Scientist: The surface our minibinder covers is a mostly helical patch, with an adjoining loop, on a MarR family DNA-binding transcriptional regulator from Oceanospirillaceae.

The target sequence is: MNDKHATQDTKEQHLDLSHYFPYQLATLDTAVSQSISQLYSGRFNLNRQEWRIMAALGNTNAMSAKEIAAHCNLEKMQVSRTISRLRDSELIHQQEDHDDRRYTRLSLTEKGRGIYKKLVPLILAREAFILSALSDEELHQLLGLMEKIRHKALELQQWG

The 67-residue binder starts as: MTKEEIIELAKEVVSKAKKGEYTFEELDDAANEVYDEVADLDGSLDMKELYKLMLELTMLYEKYRNQ

How is each mutant judged?

Colleague: Against the template, meaning the best design so far, from which that mutant is made. The structures are computational predictions and the outcomes come from scoring their interfaces, so nothing here is measured. The binder faces the target with its second and third helices, and all mutations are in the binder.

Scientist: What does D28W do in helix 2?

Colleague: That mutant is inferior by the score. D28 forms a salt bridge with the target's R43, and tryptophan has no charge to offer in its place. The mutant has no reliable predicted pose, so the lost charge pair is only a plausible cause.

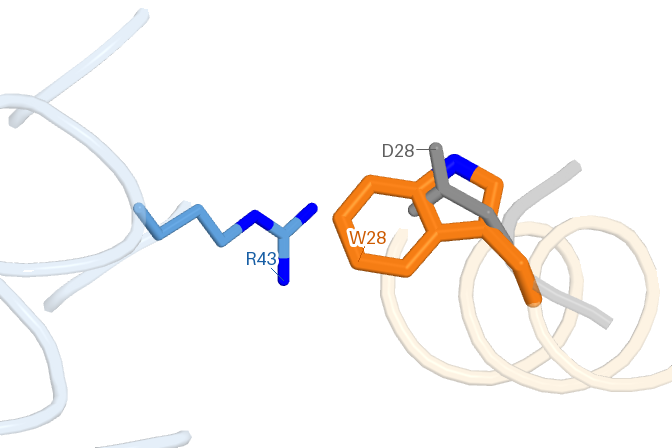
D28W beside target R43, with the old side chain gray, the new one orange and target residues blue. Dashes in these pictures mark polar contacts in a single prediction; the text follows the consensus of the predictions, so the two can differ.

Scientist: And M54L, in helix 3?

Colleague: It is far superior by the score and becomes the template. Leucine rests against target P121 and L122, as methionine does, while the binder's T58 gains contact with L122. The branched, less flexible leucine may fit this nonpolar spot more snugly.

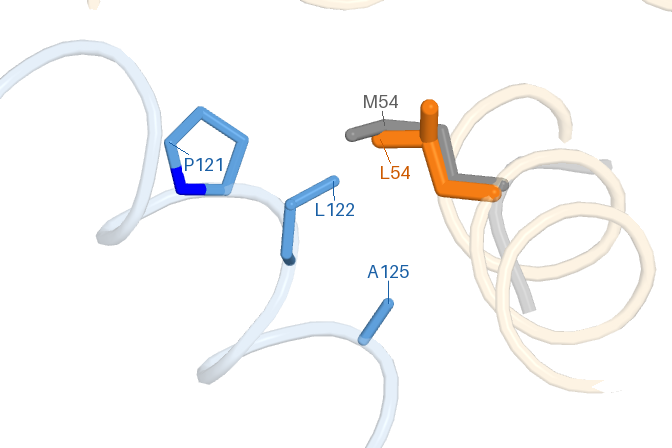
M54L with target P121, L122 and A125.

Scientist: How about E62N, farther along that helix?

Colleague: By the score, it is inferior. E62 only grazes target Q38, and asparagine only grazes Q38 and R126. Such faint contacts don't explain the result, though removing a negative charge near an arginine could matter.

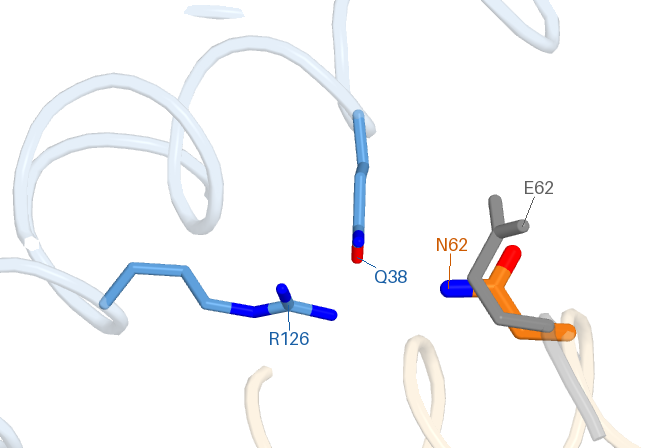
E62N with target Q38 and R126.

Scientist: What happens with T58D, also in helix 3?

Colleague: The mutant is inferior by the score. T58 sits against target L39 and L122 and hydrogen-bonds to R126. Aspartate keeps L122 and forms salt bridges with R43 and R126, and the binder's E62 also pairs with R43. But the L39 contact goes, as do the bridges from binder D28 to target R43 and binder D36 to target K118, and binder Y51 leaves target P121. The new charge pairs seem to come at the expense of existing interactions.

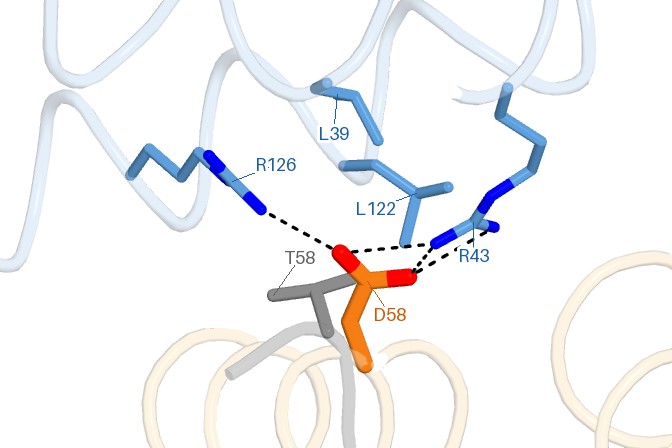
T58D with target L39, R43, L122 and R126.

Scientist: What about Y35K, in helix 2?

Colleague: That is far inferior by the score. The tyrosine lies against target K118 and L122. The mutant can't be placed with confidence, but a positive charge probably suits a lysine and a leucine much less well than a broad ring does.

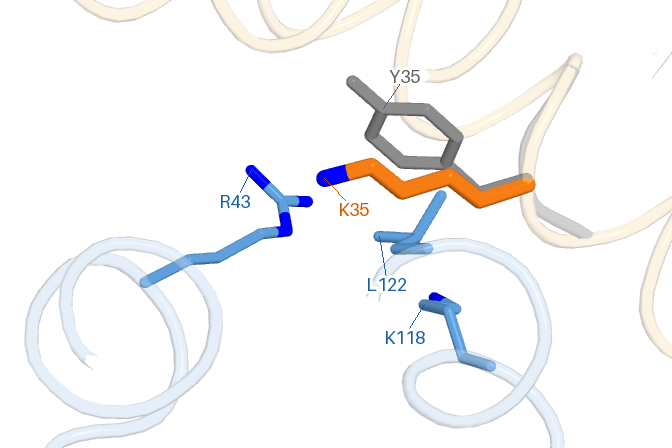
Y35K laid onto the earlier design's pose, with target R43, K118 and L122.

Scientist: Back at position 58, how does T58E fare?

Colleague: It comes out far inferior by the score. Glutamate touches target L122 and forms a salt bridge with R126, but loses L39. The binder also gives up D28's bridge to target R43, Y51's contact with P121 and L55's with R126. The longer, charged side chain may unsettle the surrounding fit.

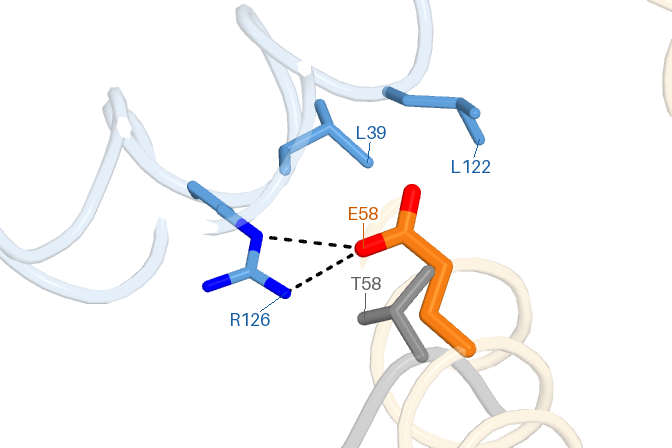
T58E with target L39, L122 and R126.

Scientist: And Y51M, early in helix 3?

Colleague: The two designs are about level by the score, so the template keeps tyrosine. Methionine retains target L124 and A125 but not P121. Elsewhere, binder A39 gains contact with target K118, and binder E62 meets Q38 and pairs with R126. Those gains may offset the loss, or a nonpolar side chain of this size may simply suffice.

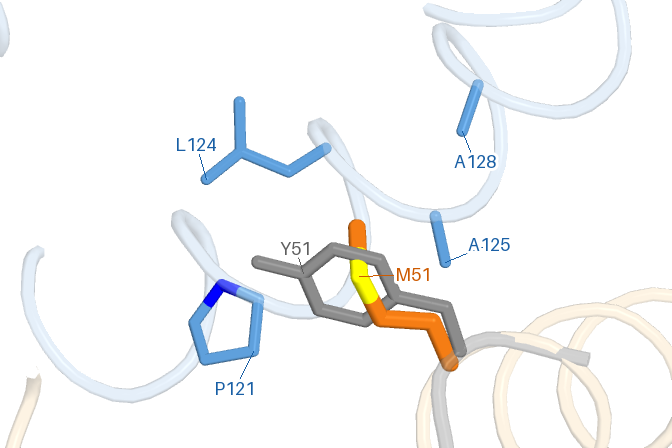
Y51M with target P121, L124, A125 and A128.

Scientist: One helical turn along, what does L55F give?

Colleague: A design superior by the score, which is carried forward. Both side chains lie against target R126 and F129, and binder E62 now forms a salt bridge with R126. A flat ring plausibly offers more surface to the arginine and the target's own phenylalanine.

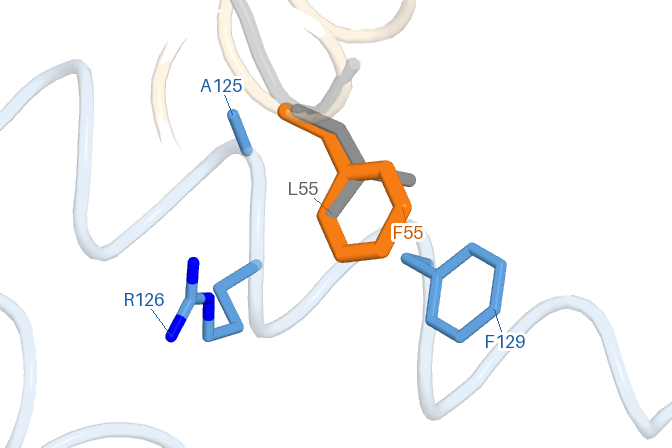
L55F with target A125, R126 and F129.

Scientist: What about N32F, in helix 2?

Colleague: This mutant is superior by the score and takes over as the template. Asparagine touches target R43 and hydrogen-bonds to it and to K118. Phenylalanine gives up those bonds but lies against both residues and reaches F44 in the target's loop, while binder D28 adds packing against R43. Arginine and lysine have long hydrocarbon stems, and covering those along with F44 may be worth more than the hydrogen bonds.

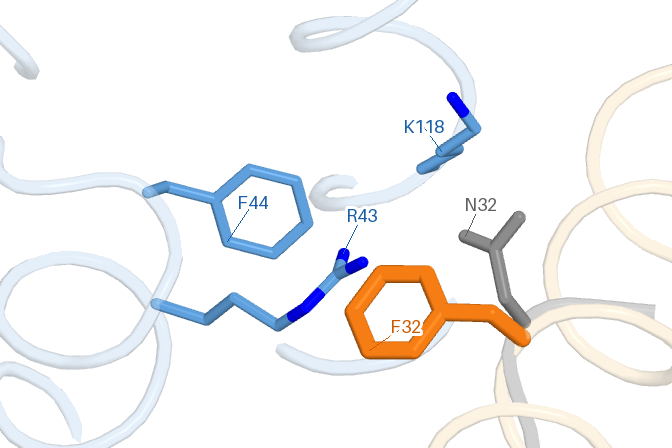
N32F with target R43, F44 and K118.

Scientist: How does M59I compare, in helix 3?

Colleague: It is roughly equivalent by the score, and methionine stays. Either side chain merely brushes target R126, which suggests that this position contributes little to the interface.

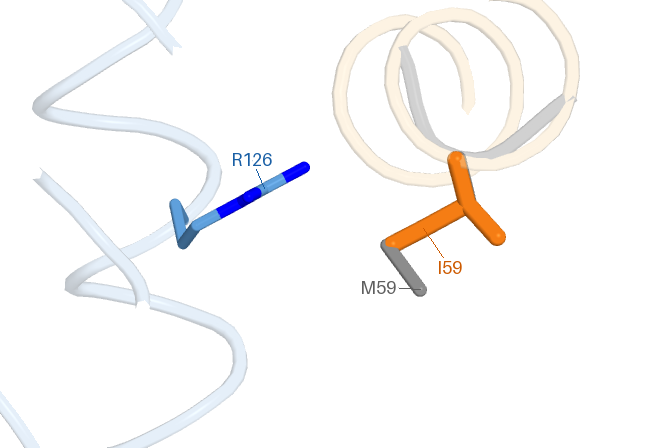
M59I with target R126.

Scientist: And F55M?

Colleague: By the score, that one is inferior. Methionine still meets target R126 and F129, but binder E62 loses its salt bridge to R126. A flexible chain may support this arrangement less well than a rigid ring.

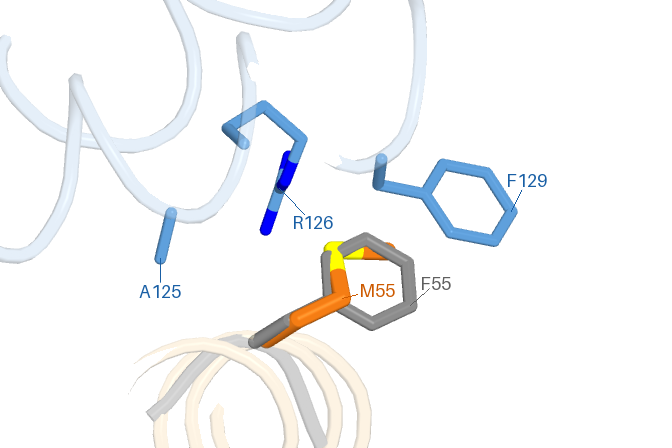
F55M with target A125, R126 and F129.

Scientist: What of F55L, restoring leucine now that the binder has F32?

Colleague: It is also inferior by the score. Contact with target R126 and F129 persists, and again binder E62's bridge to R126 disappears. The predictions thus prefer phenylalanine to leucine here with either residue at binder position 32.

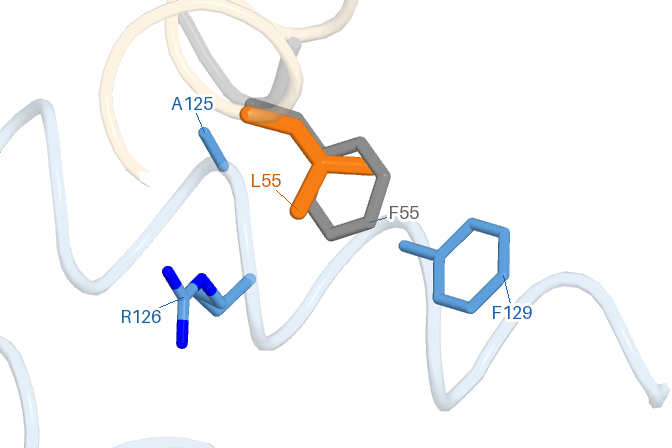
F55L with target A125, R126 and F129.

Scientist: Next door, what does L54K do?

Colleague: The result is far inferior by the score. Leucine nestles against target P121 and L122, whereas the lysine mutant has no dependable pose. The likely problem is burying a charge against nonpolar residues that cannot replace the water around it.

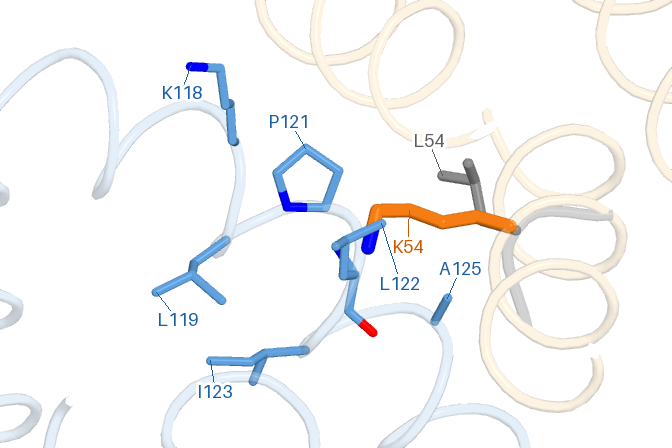
L54K laid onto the earlier design's pose, with nearby target residues including P121, L122 and A125.

Scientist: How about T58N?

Colleague: That mutant is far inferior by the score. Asparagine keeps the hydrogen bond to target R126 but loses threonine's packing against L39 and L122. Binder L54 also parts from target L122, binder A39 from K118, and binder D28 stops packing against R43. Aspartate, glutamate and asparagine all engage R126 yet lose L39, so threonine's compact shape and methyl group probably matter.

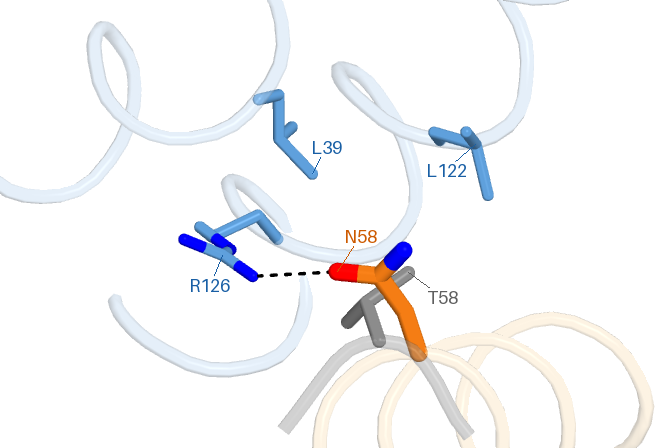
T58N with target L39, L122 and R126.

Scientist: And F55W?

Colleague: Far inferior, by the score. Phenylalanine fits against target R126 and F129, but the prediction for tryptophan is too uncertain to assign contacts. Its double ring may be too large, in which case being aromatic is not enough.

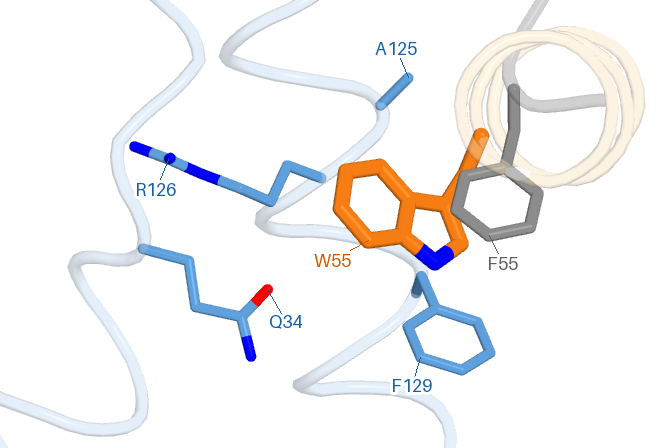
F55W with target Q34, A125, R126 and F129.

Scientist: What does D40Y do, late in helix 2?

Colleague: It leaves the design inferior by the score. Aspartate forms a salt bridge with target K117, while tyrosine hardly reaches that lysine. The mutation appears to surrender a charge pair for very little packing.

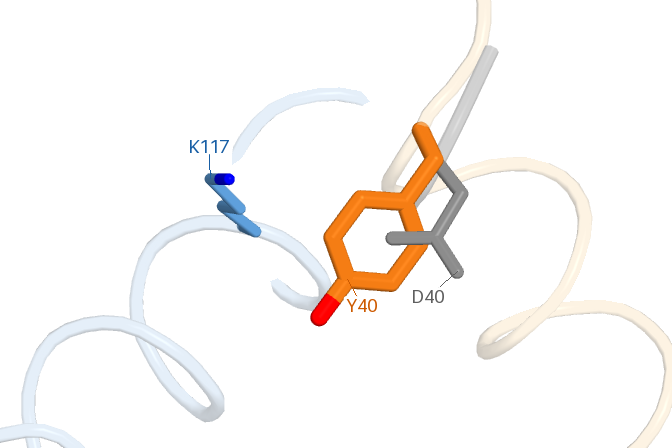
D40Y with target K117.

Scientist: How does D28Y fare?

Colleague: The score puts it as far inferior. Tyrosine still lies against target R43, but a hydrogen bond replaces aspartate's salt bridge. Together with D28W, this suggests that a small, negatively charged residue suits the arginine better than a bulky ring at this position.

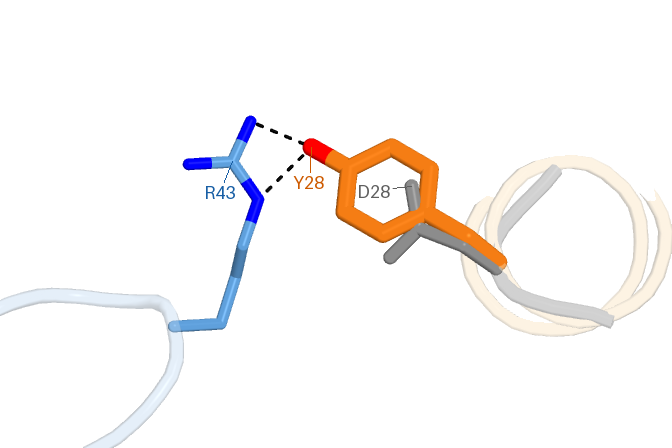
D28Y with target R43.

Scientist: And Y51E?

Colleague: It is far inferior by the score. In the template, tyrosine covers target L124 and A125, but no trustworthy pose emerges for glutamate. Since methionine is tolerated, the trouble is more likely a charge facing nonpolar surface than the absence of a ring.

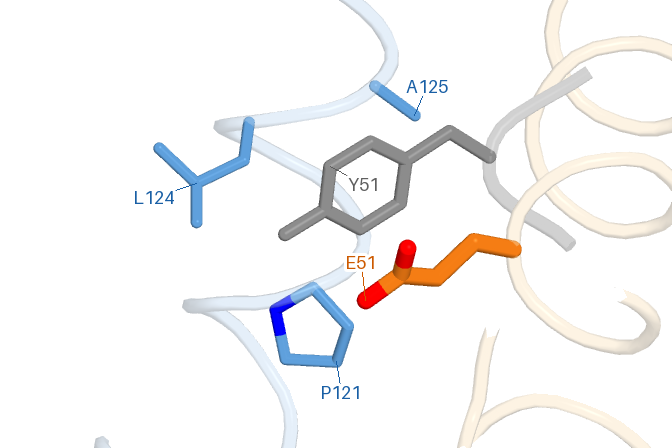
Y51E with target P121, L124 and A125.

Scientist: Which design is best overall?

Colleague: The one carrying M54L, L55F and N32F. It is far superior to the start by the score, and its interface is predicted with confidence, though whether it really binds is unknown.

Its sequence is: MTKEEIIELAKEVVSKAKKGEYTFEELDDAAFEVYDEVADLDGSLDMKELYKLLFELTMLYEKYRNQ

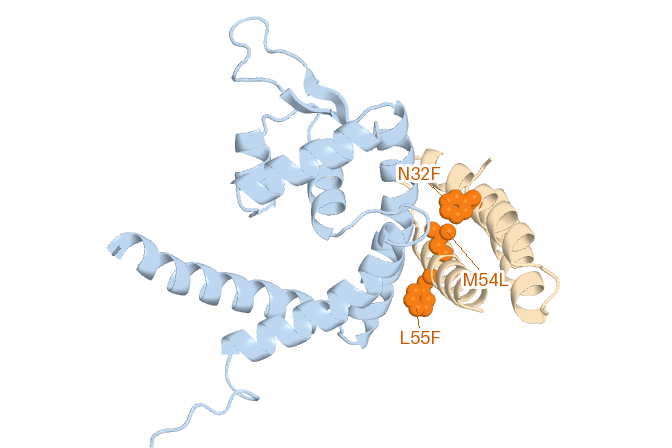
The whole final complex, with the target pale blue, the binder pale orange and side chains that differ from the start as orange spheres.

Scientist: So what does this target want from a binder?

Colleague: The predictions favor a closely fitted nonpolar center. That means leucine at binder position 54 against target P121 and L122, tyrosine at 35 against L122, and tyrosine or methionine at 51 over L124 and A125. They favor phenylalanine at binder position 32, against target R43, F44 and K118, and at 55, against R126 and F129. At binder position 58 they prefer threonine, which combines packing against target L39 and L122 with a hydrogen bond to R126.

Around that center, they favor acidic residues facing the target's basic ones: binder D28, D36, D40 and E62 pair with target R43, K118, K117 and R126, respectively, although no mutant tests D36 itself.

In the binder, the changes to avoid are lysine at 35 or 54, glutamate at 51, tryptophan at 55, aromatic replacements for D28 or D40, and asparagine at 62. The predictions also disfavor acids or asparagine at 58, where keeping a polar link to target R126 does not appear to make up for lost packing.